# Side-chain replacements in a minibinder against a short chain oxidoreductase

The target is a short chain oxidoreductase from leotiomyceta.

Target sequence: MASLDAPKTILETTLKEFQTDKIDILVNNAGLGGNAPLEEVTVEDYDRLMTVNVRAVLFMTQAVLPHINRGGRIVNLSSISSRGGYSTQSVYAASKAAVEGLTRVWATELGHKYGVTVNCVNPGPVDTDMYRAAGPVHLARMEEQNKKVPAEPRCGTEQDVADIVVFLCEERSRWVTGDTVCANGGMVYT

Starting binder: MTQEAVRRLVARALFGDDLDPLPRDAERDPSLRVKRIGGFVAIAVRPPDGRLMLIVPPEDSRRR

The two are predicted to dock like this:
């Protein structure tokens, strides 16, 4: 996280590149990971994760807000970690739960004022290049976990999650706001 | 650009470690722009309905 000027710079450059003063959709995909047993959590790890996963989301949204069109969408990415209770994820889980909390407040506060909906998508493990590069032992453990996924015995694809994000950006999702959509195959429920 | 191509680009913007090169369908649509913005990694996509979507990737910007 370089500076408090990053949200303004990102916004101004986007408006310039697209020759507009308006944005329709903001997707906050902040997600810095970090694992430590509780007894090993440091102040530095706490600050780093909260700055990227929570503070950056808040101020990016604040910066976009004066430029968002009525009928717009804000979609935030959280994680099954916010609800699941997974070992070594104290700060990461707290940060992602905070994003789900911000989503509810913003849906209430901004709905009438800006004509927007504000939602979270809560994914589980996703079959990415990073996931596949984790090595045979880790992949074997994930395959055992995957057998328990209610929707299908697999982790999610990138497209499984992206399709839900896109749905929440479409006009037909207009009656969903303040919600956390659990796009994780049923690994966690709200 | 097709709805399917927009969904694929969004998947890459959310989860891809490297947005270069763009998917071939996205490279052929002049209304679709993915940019590094303001010294940080961010993605701006204009979907087929003319709406401007800003996708802000993780601040763990290992790519510029």
């Amino acid at each position: 996280m370089a500076s408090l000027d990053a949200p303004k710079t990102i916004l101004e450059t986007t408006l310039k590149e697209f020759q507009t003063d308006k944005i329709d959709i903001l997707v906050n995909n902040a997600g810095l990971g970090g694992n430590a047993p509780l007894e090993e959590v440091t102040v530095e790890d706490y600050d780093r994760l909260m700055t990227v996963n929570v503070r950056a989301v808040l101020f990016m949204t604040q910066a976009v807000l004066p430029h968002i069109n009525r009928g717009g969408r804000i979609v935030n990415l959280s994680s099954i970690s916010s609800r699941g209770g997974y070992s070594t994820q104290s700060v990461y889980a707290a940060s992602k739960a905070a994003v789900e909390g911000l989503t509810r407040v913003w849906a209430t506060e901004l709905g009438h004022k800006y004509g927007v909906t504000v939602n979270c998508v809560n994914p589980g493990p996703v079959d990415t290049d990073m996931y596949r590069a984790a090595g045979p032992v880790h992949l074997a453990r994930m395959e055992e976990q995957n057998k328990k996924v209610p929707a299908e015995p697999r982790c999610g694809t990138e497209q499984d999650v992206a399709d839900i994000v896109v749905f929440l950006c479409e006009e037909r999702s207009r009656w969903v706001t303040g919600d956390t959509v659990c796009a994780n195959g049923g690994m966690v429920y709200t | 650009m097709t709805q399917e191509a927009v969904r694929r680009l969004v998947a890459r913007a959310l989860f891809g470690d490297d947005l270069d090169p763009l998917p071939r369908d996205a490279e052929r649509d002049p209304s679709l722009r993915v940019k590094r913005i303001g010294g940080f990694v961010a993605i701006a996509v204009r979907p087929p309905d003319g709406r401007l979507m800003l996708i802000v990737p993780p601040e763990d910007s290992r790519r510029r």

All structures and outcomes here are computed, and none rests on a binding measurement.

## Step 1

The binder replacements I37L and M53R are together predicted to be harmful. On the binder's first strand, I37 lies against target I10, T13 and T14, whereas leucine retains only T13. On the third strand, M53 covers target I25 and V27, and arginine loses V27. Reduced nonpolar contact plausibly explains the decline, and the starting binder remains the current lead.

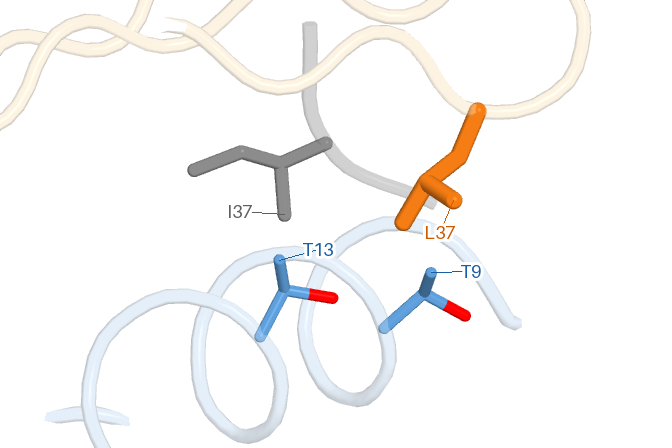
I37L near target T9 and T13, with the old binder overlaid on the new pose, the old side chain gray, the new one orange and target residues blue. Throughout, dashed lines are the polar contacts of just the one model drawn; the discussion ignores those that don't recur across predictions.

## Step 2

Combining L14R, G38D, M53R and V56I is strongly disfavored by the calculation. No reliable binding arrangement emerges, so the new contacts are unknown. In the current lead, helix residue L14 meets target A162 and V165, and M53 meets target I25 and V27. Charges may suit these nonpolar sites poorly, but no single replacement can be blamed.

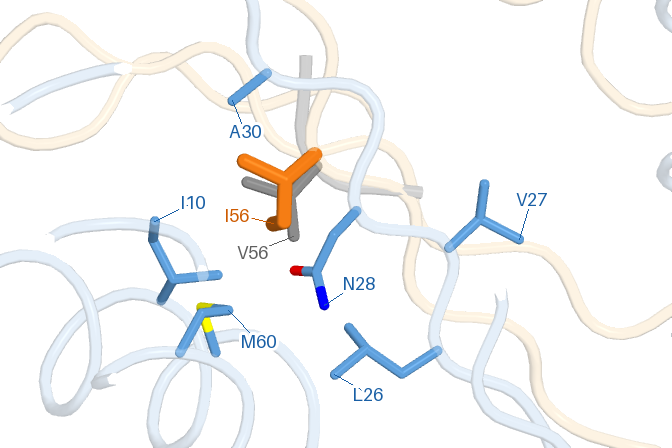
V56I with target I10, L26, V27, N28, A30 and M60.

## Step 3

I37L with E59M is predicted to be neutral and is not retained. Leucine again loses target I10, while loop position 59 moves from target M1 to I10. This hints that M53R was the costlier change in step 1, although the new methionine could be compensating for the leucine.

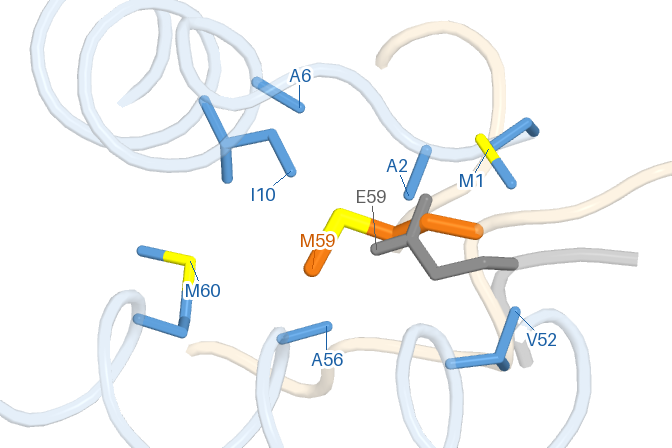
E59M with target residues including M1, I10 and M60.

## Step 4

L14F, I37R, R51F and D60E give a far poorer predicted binder. The model cannot place it with confidence. Phenylalanine may crowd the L14 site, I37R brings charge beside target I10, and R51F removes the side chain that hydrogen-bonds to the backbone of target G71 and C169. Any of these could contribute.

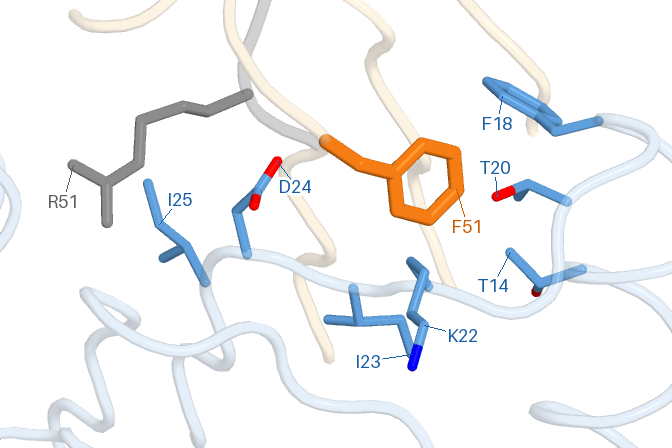
R51F with target residues including I23, D24 and I25.

## Step 5

The pair L52H and L54Y is predicted to be deleterious. Both positions keep their backbone pairing with the target strand spanning D24 to V27. Histidine gains a hydrogen bond to target D24 but gives up leucine's contact with F18 and I23. Tyrosine reaches target T14 and F18 while leaving I10 and L26. The leucines probably fit this hydrophobic surface better.

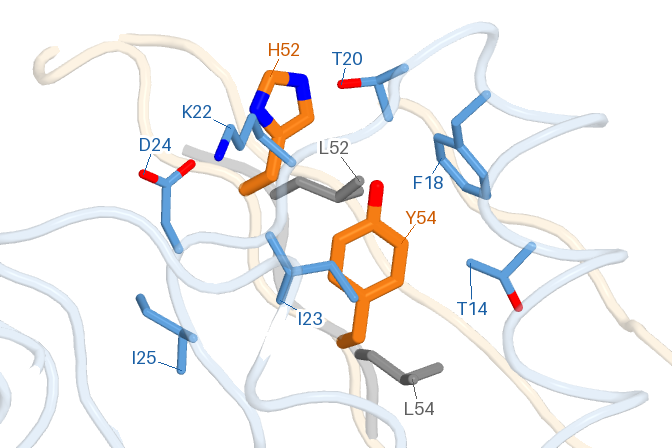
L54Y and L52H with target residues including T14, F18, I23 and D24.

## Step 6

V56F alone is predicted to be harmless, but brings no advantage and is not kept. The ring preserves valine's contact with target M60 and adds M1, N28, A30 and A56, with backbone pairing intact. Binder L54 meanwhile loses target I10. The site evidently has room for a larger hydrophobic group.

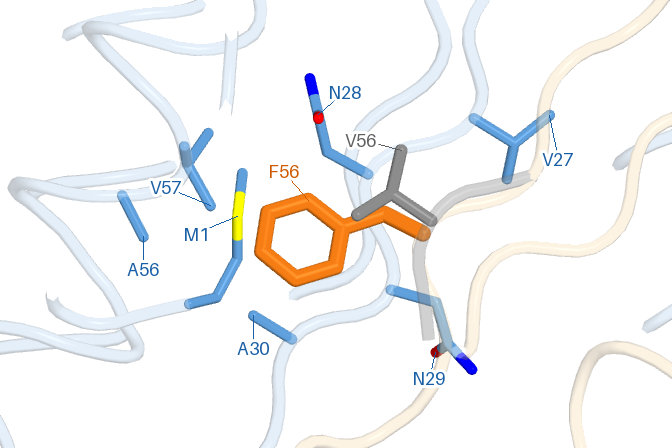
V56F with target residues including M1, N28, A30 and A56.

## Step 7

K35R is predicted to be highly beneficial and becomes the current lead. Lysine on the first strand only grazes target E17, whereas arginine rests against it and forms a salt bridge. Since the charge is unchanged, the longer reach and broad guanidinium group probably matter. The binder helix also adjusts: V10 gains target V165, L14 gains target L77, and A13 makes a backbone hydrogen bond to target N29.

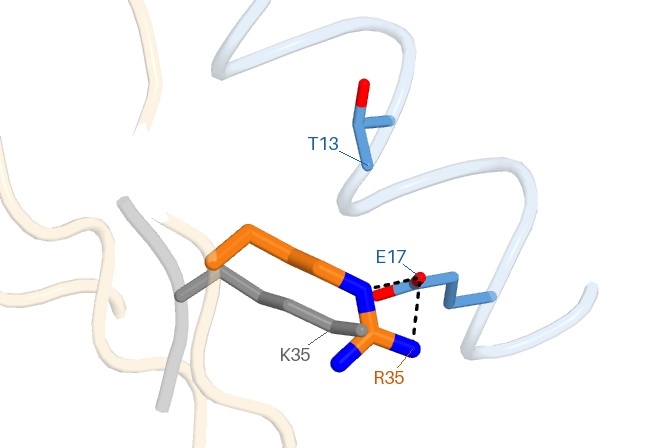
K35R near target T13 and E17, with the old binder overlaid on the new pose.

## Step 8

D29E plus G38Q leaves predicted binding about the same, and neither is carried forward here. Loop position 29 makes no lasting target contact in either form. Glutamine turns glycine's marginal approach into contact with target S3 and A6, including a hydrogen bond to the A6 backbone, yet the pair shows no net benefit.

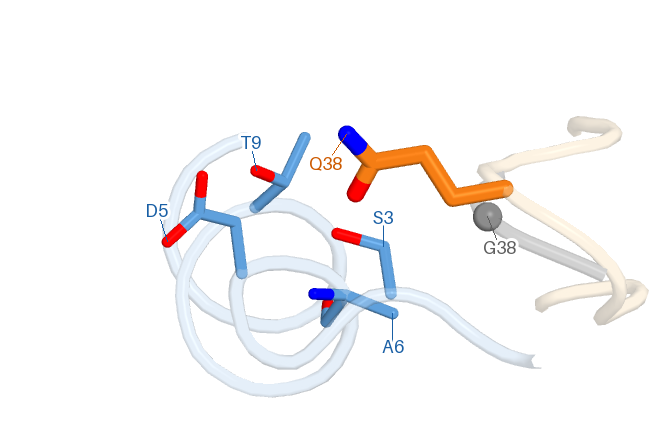
G38Q with target S3, D5, A6 and T9.

## Step 9

The calculation disfavors P30M with I55F. Loop residue P30 skims target F18, and methionine makes no persistent contact. Phenylalanine at strand position 55 meets target V27, just as isoleucine does. Binder A11 and L14 lose target Q159 and L77, respectively, so the added bulk or the missing proline may disturb the helix's seating.

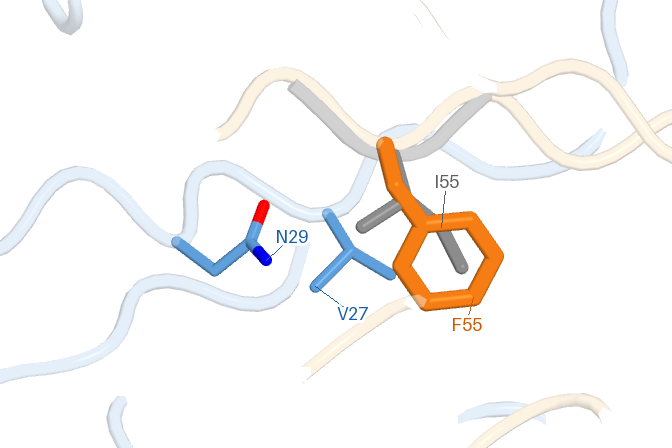
I55F with target V27 and N29.

## Step 10

A13N and P58A are together predicted to be very harmful. Helix position 13 keeps its backbone hydrogen bond to target N29, and position 58 remains in faint contact near target G31 and V52. Binder R7 loses a backbone hydrogen bond to target Q159 but gains a salt bridge to E170. These modest changes do not explain so large an effect.

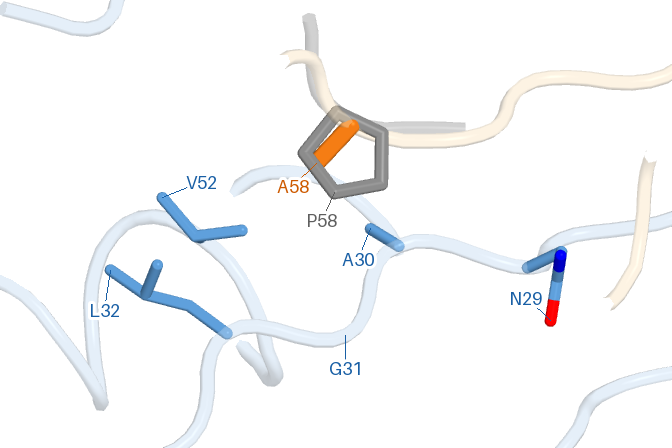
P58A with target N29, A30, G31, L32 and V52.

## Step 11

With G50A, R51H, R63E and R64D, the design is a much poorer predicted binder. Its pose shifts, although position 50 still just brushes target D24. Histidine loses arginine's contact with target I25 and its hydrogen bonds to the G71 and C169 backbone. The newly acidic tail releases target G31 and L32. Losing anchors at both ends of the third strand may account for the shift.

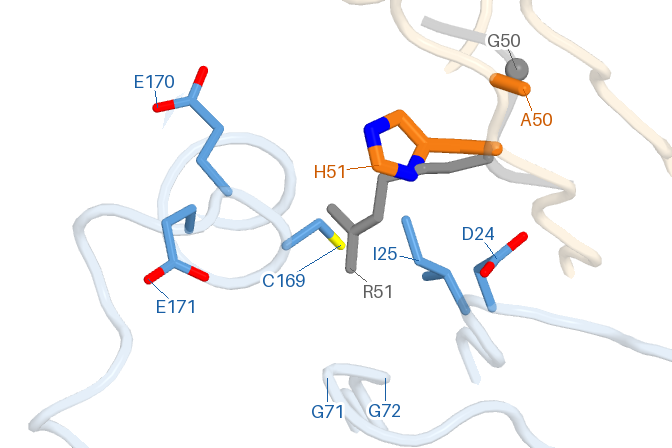
R51H and G50A with target residues including D24, I25, G71 and C169.

## Step 12

The set R7K, A42Y, A44W and L52Q is predicted to be strongly deleterious. Lysine preserves arginine's contacts. On the second strand, tyrosine adds target M60 and tryptophan adds target L15, T20 and I23. Glutamine trades leucine's contact with target F18 and I23 for a hydrogen bond to T20. The helix contacts gained in step 7 disappear. Crowding is a possible cause, as is a polar group at position 52, echoing step 5.

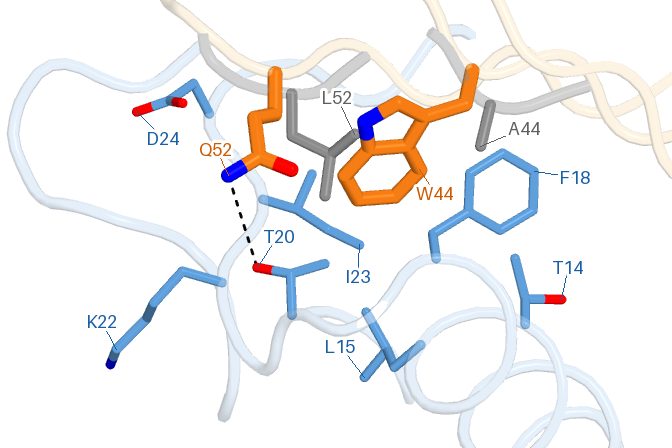
L52Q and A44W with target residues including L15, F18, T20 and I23.

## Step 13

F15Y with A42P is heavily disfavored by the calculation. Tyrosine keeps phenylalanine's contacts with target V126, E158 and V161 and adds T128, while position 42 still touches target I10. The helix again loses its gains from step 7. Proline lacks a backbone NH and may distort the second strand, but its effect cannot be separated from the tyrosine's.

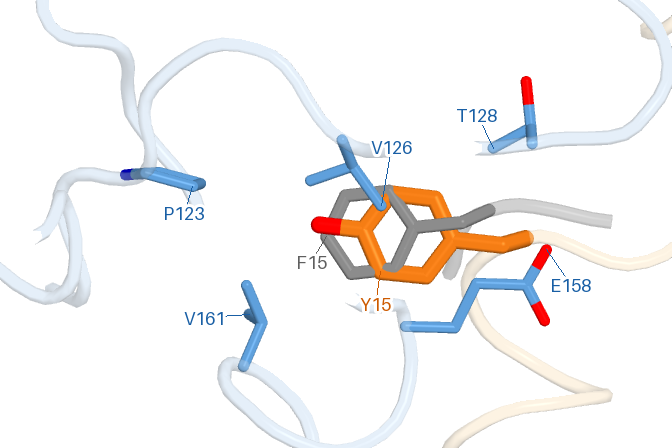
F15Y with target P123, V126, T128, E158 and V161.

## Step 14

P23F with G38Q is predicted to be helpful, and the pair enters the current lead. Glutamine repeats its step 8 contacts with target S3 and A6, and binder V56 gains target I10. Position 23, in the second helix, has no sustained target contact before or after. The contrast with step 8 suggests an indirect benefit from P23F, or a cost from D29E there.

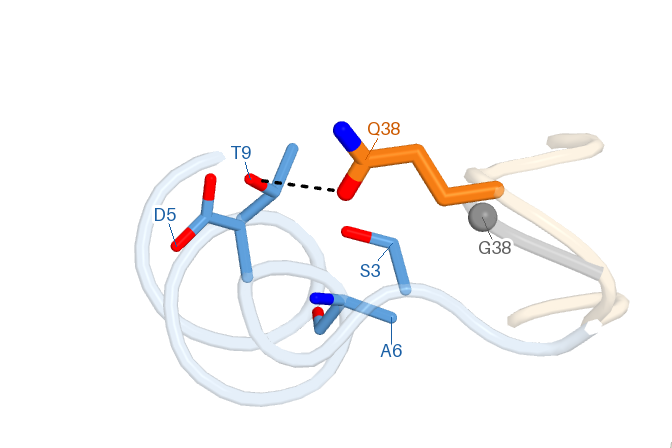
G38Q with target S3, D5, A6 and T9.

## Step 15

F15R, L22I, P47V and P57V yield a better predicted binder, and all are retained. Arginine leaves target V126 and V161, meets T128 and forms a salt bridge with E158. Binder L14 picks up target V161 while losing V165 and its hydrogen bond to N29. Positions 22 and 47 stay clear of the target, and position 57 loosens its contact with target N29. The salt bridge is a plausible contributor, though no variant isolates it.

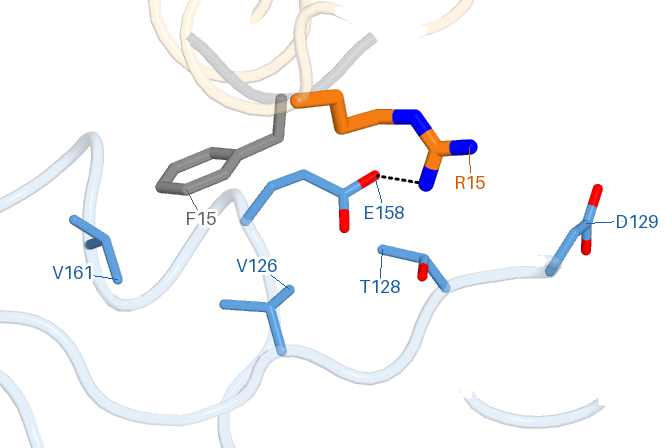
F15R with target V126, T128, D129, E158 and V161.

## Final design

The best design carries F15R, L22I, P23F, K35R, G38Q, P47V and P57V. It is a far better predicted binder than the start, with a confidently modelled interface.

Final binder: MTQEAVRRLVARALRGDDLDPIFRDAERDPSLRVRRIQGFVAIAVRVPDGRLMLIVVPEDSRRR

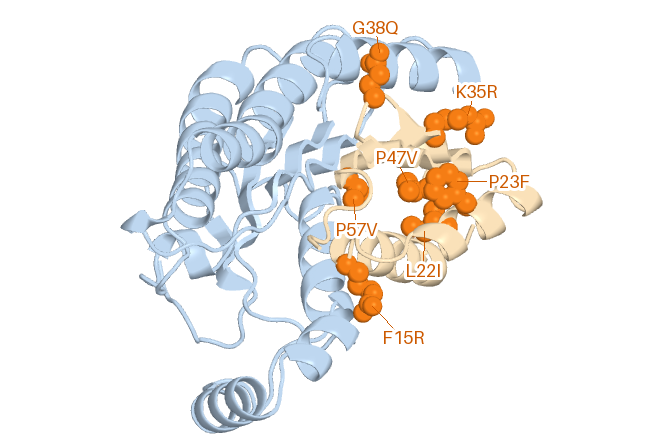
The final complex, with the target pale blue, the binder pale orange and side chains that differ from the start as orange spheres.

## What the target wants

The predictions favor a binder strand, positions 52 to 56, that pairs with the backbone of target D24 to N29 and carries hydrophobic side chains. Leucines at 52 and 54 cover target F18, I23, I10 and L26, M53 meets target I25, and position 56 accepts valine or phenylalanine. On the binder helix, aliphatic V10 and L14 cover the nonpolar surface around target A162.

Around this core, the calculations favor arginines facing target acids. R35 opposite target E17 has the clearest support, while binder R15 and R7 pair with target E158 and D163. Binder R51 hydrogen-bonds to the backbone of target C169.

Changes to avoid, each seen only in disfavored combinations, include polar residues at binder positions 52 and 53, arginine or phenylalanine at 14, loss of R51, proline or bulky aromatics in the second strand, and an acidic tail. Extra contacts alone do not ensure better predicted binding.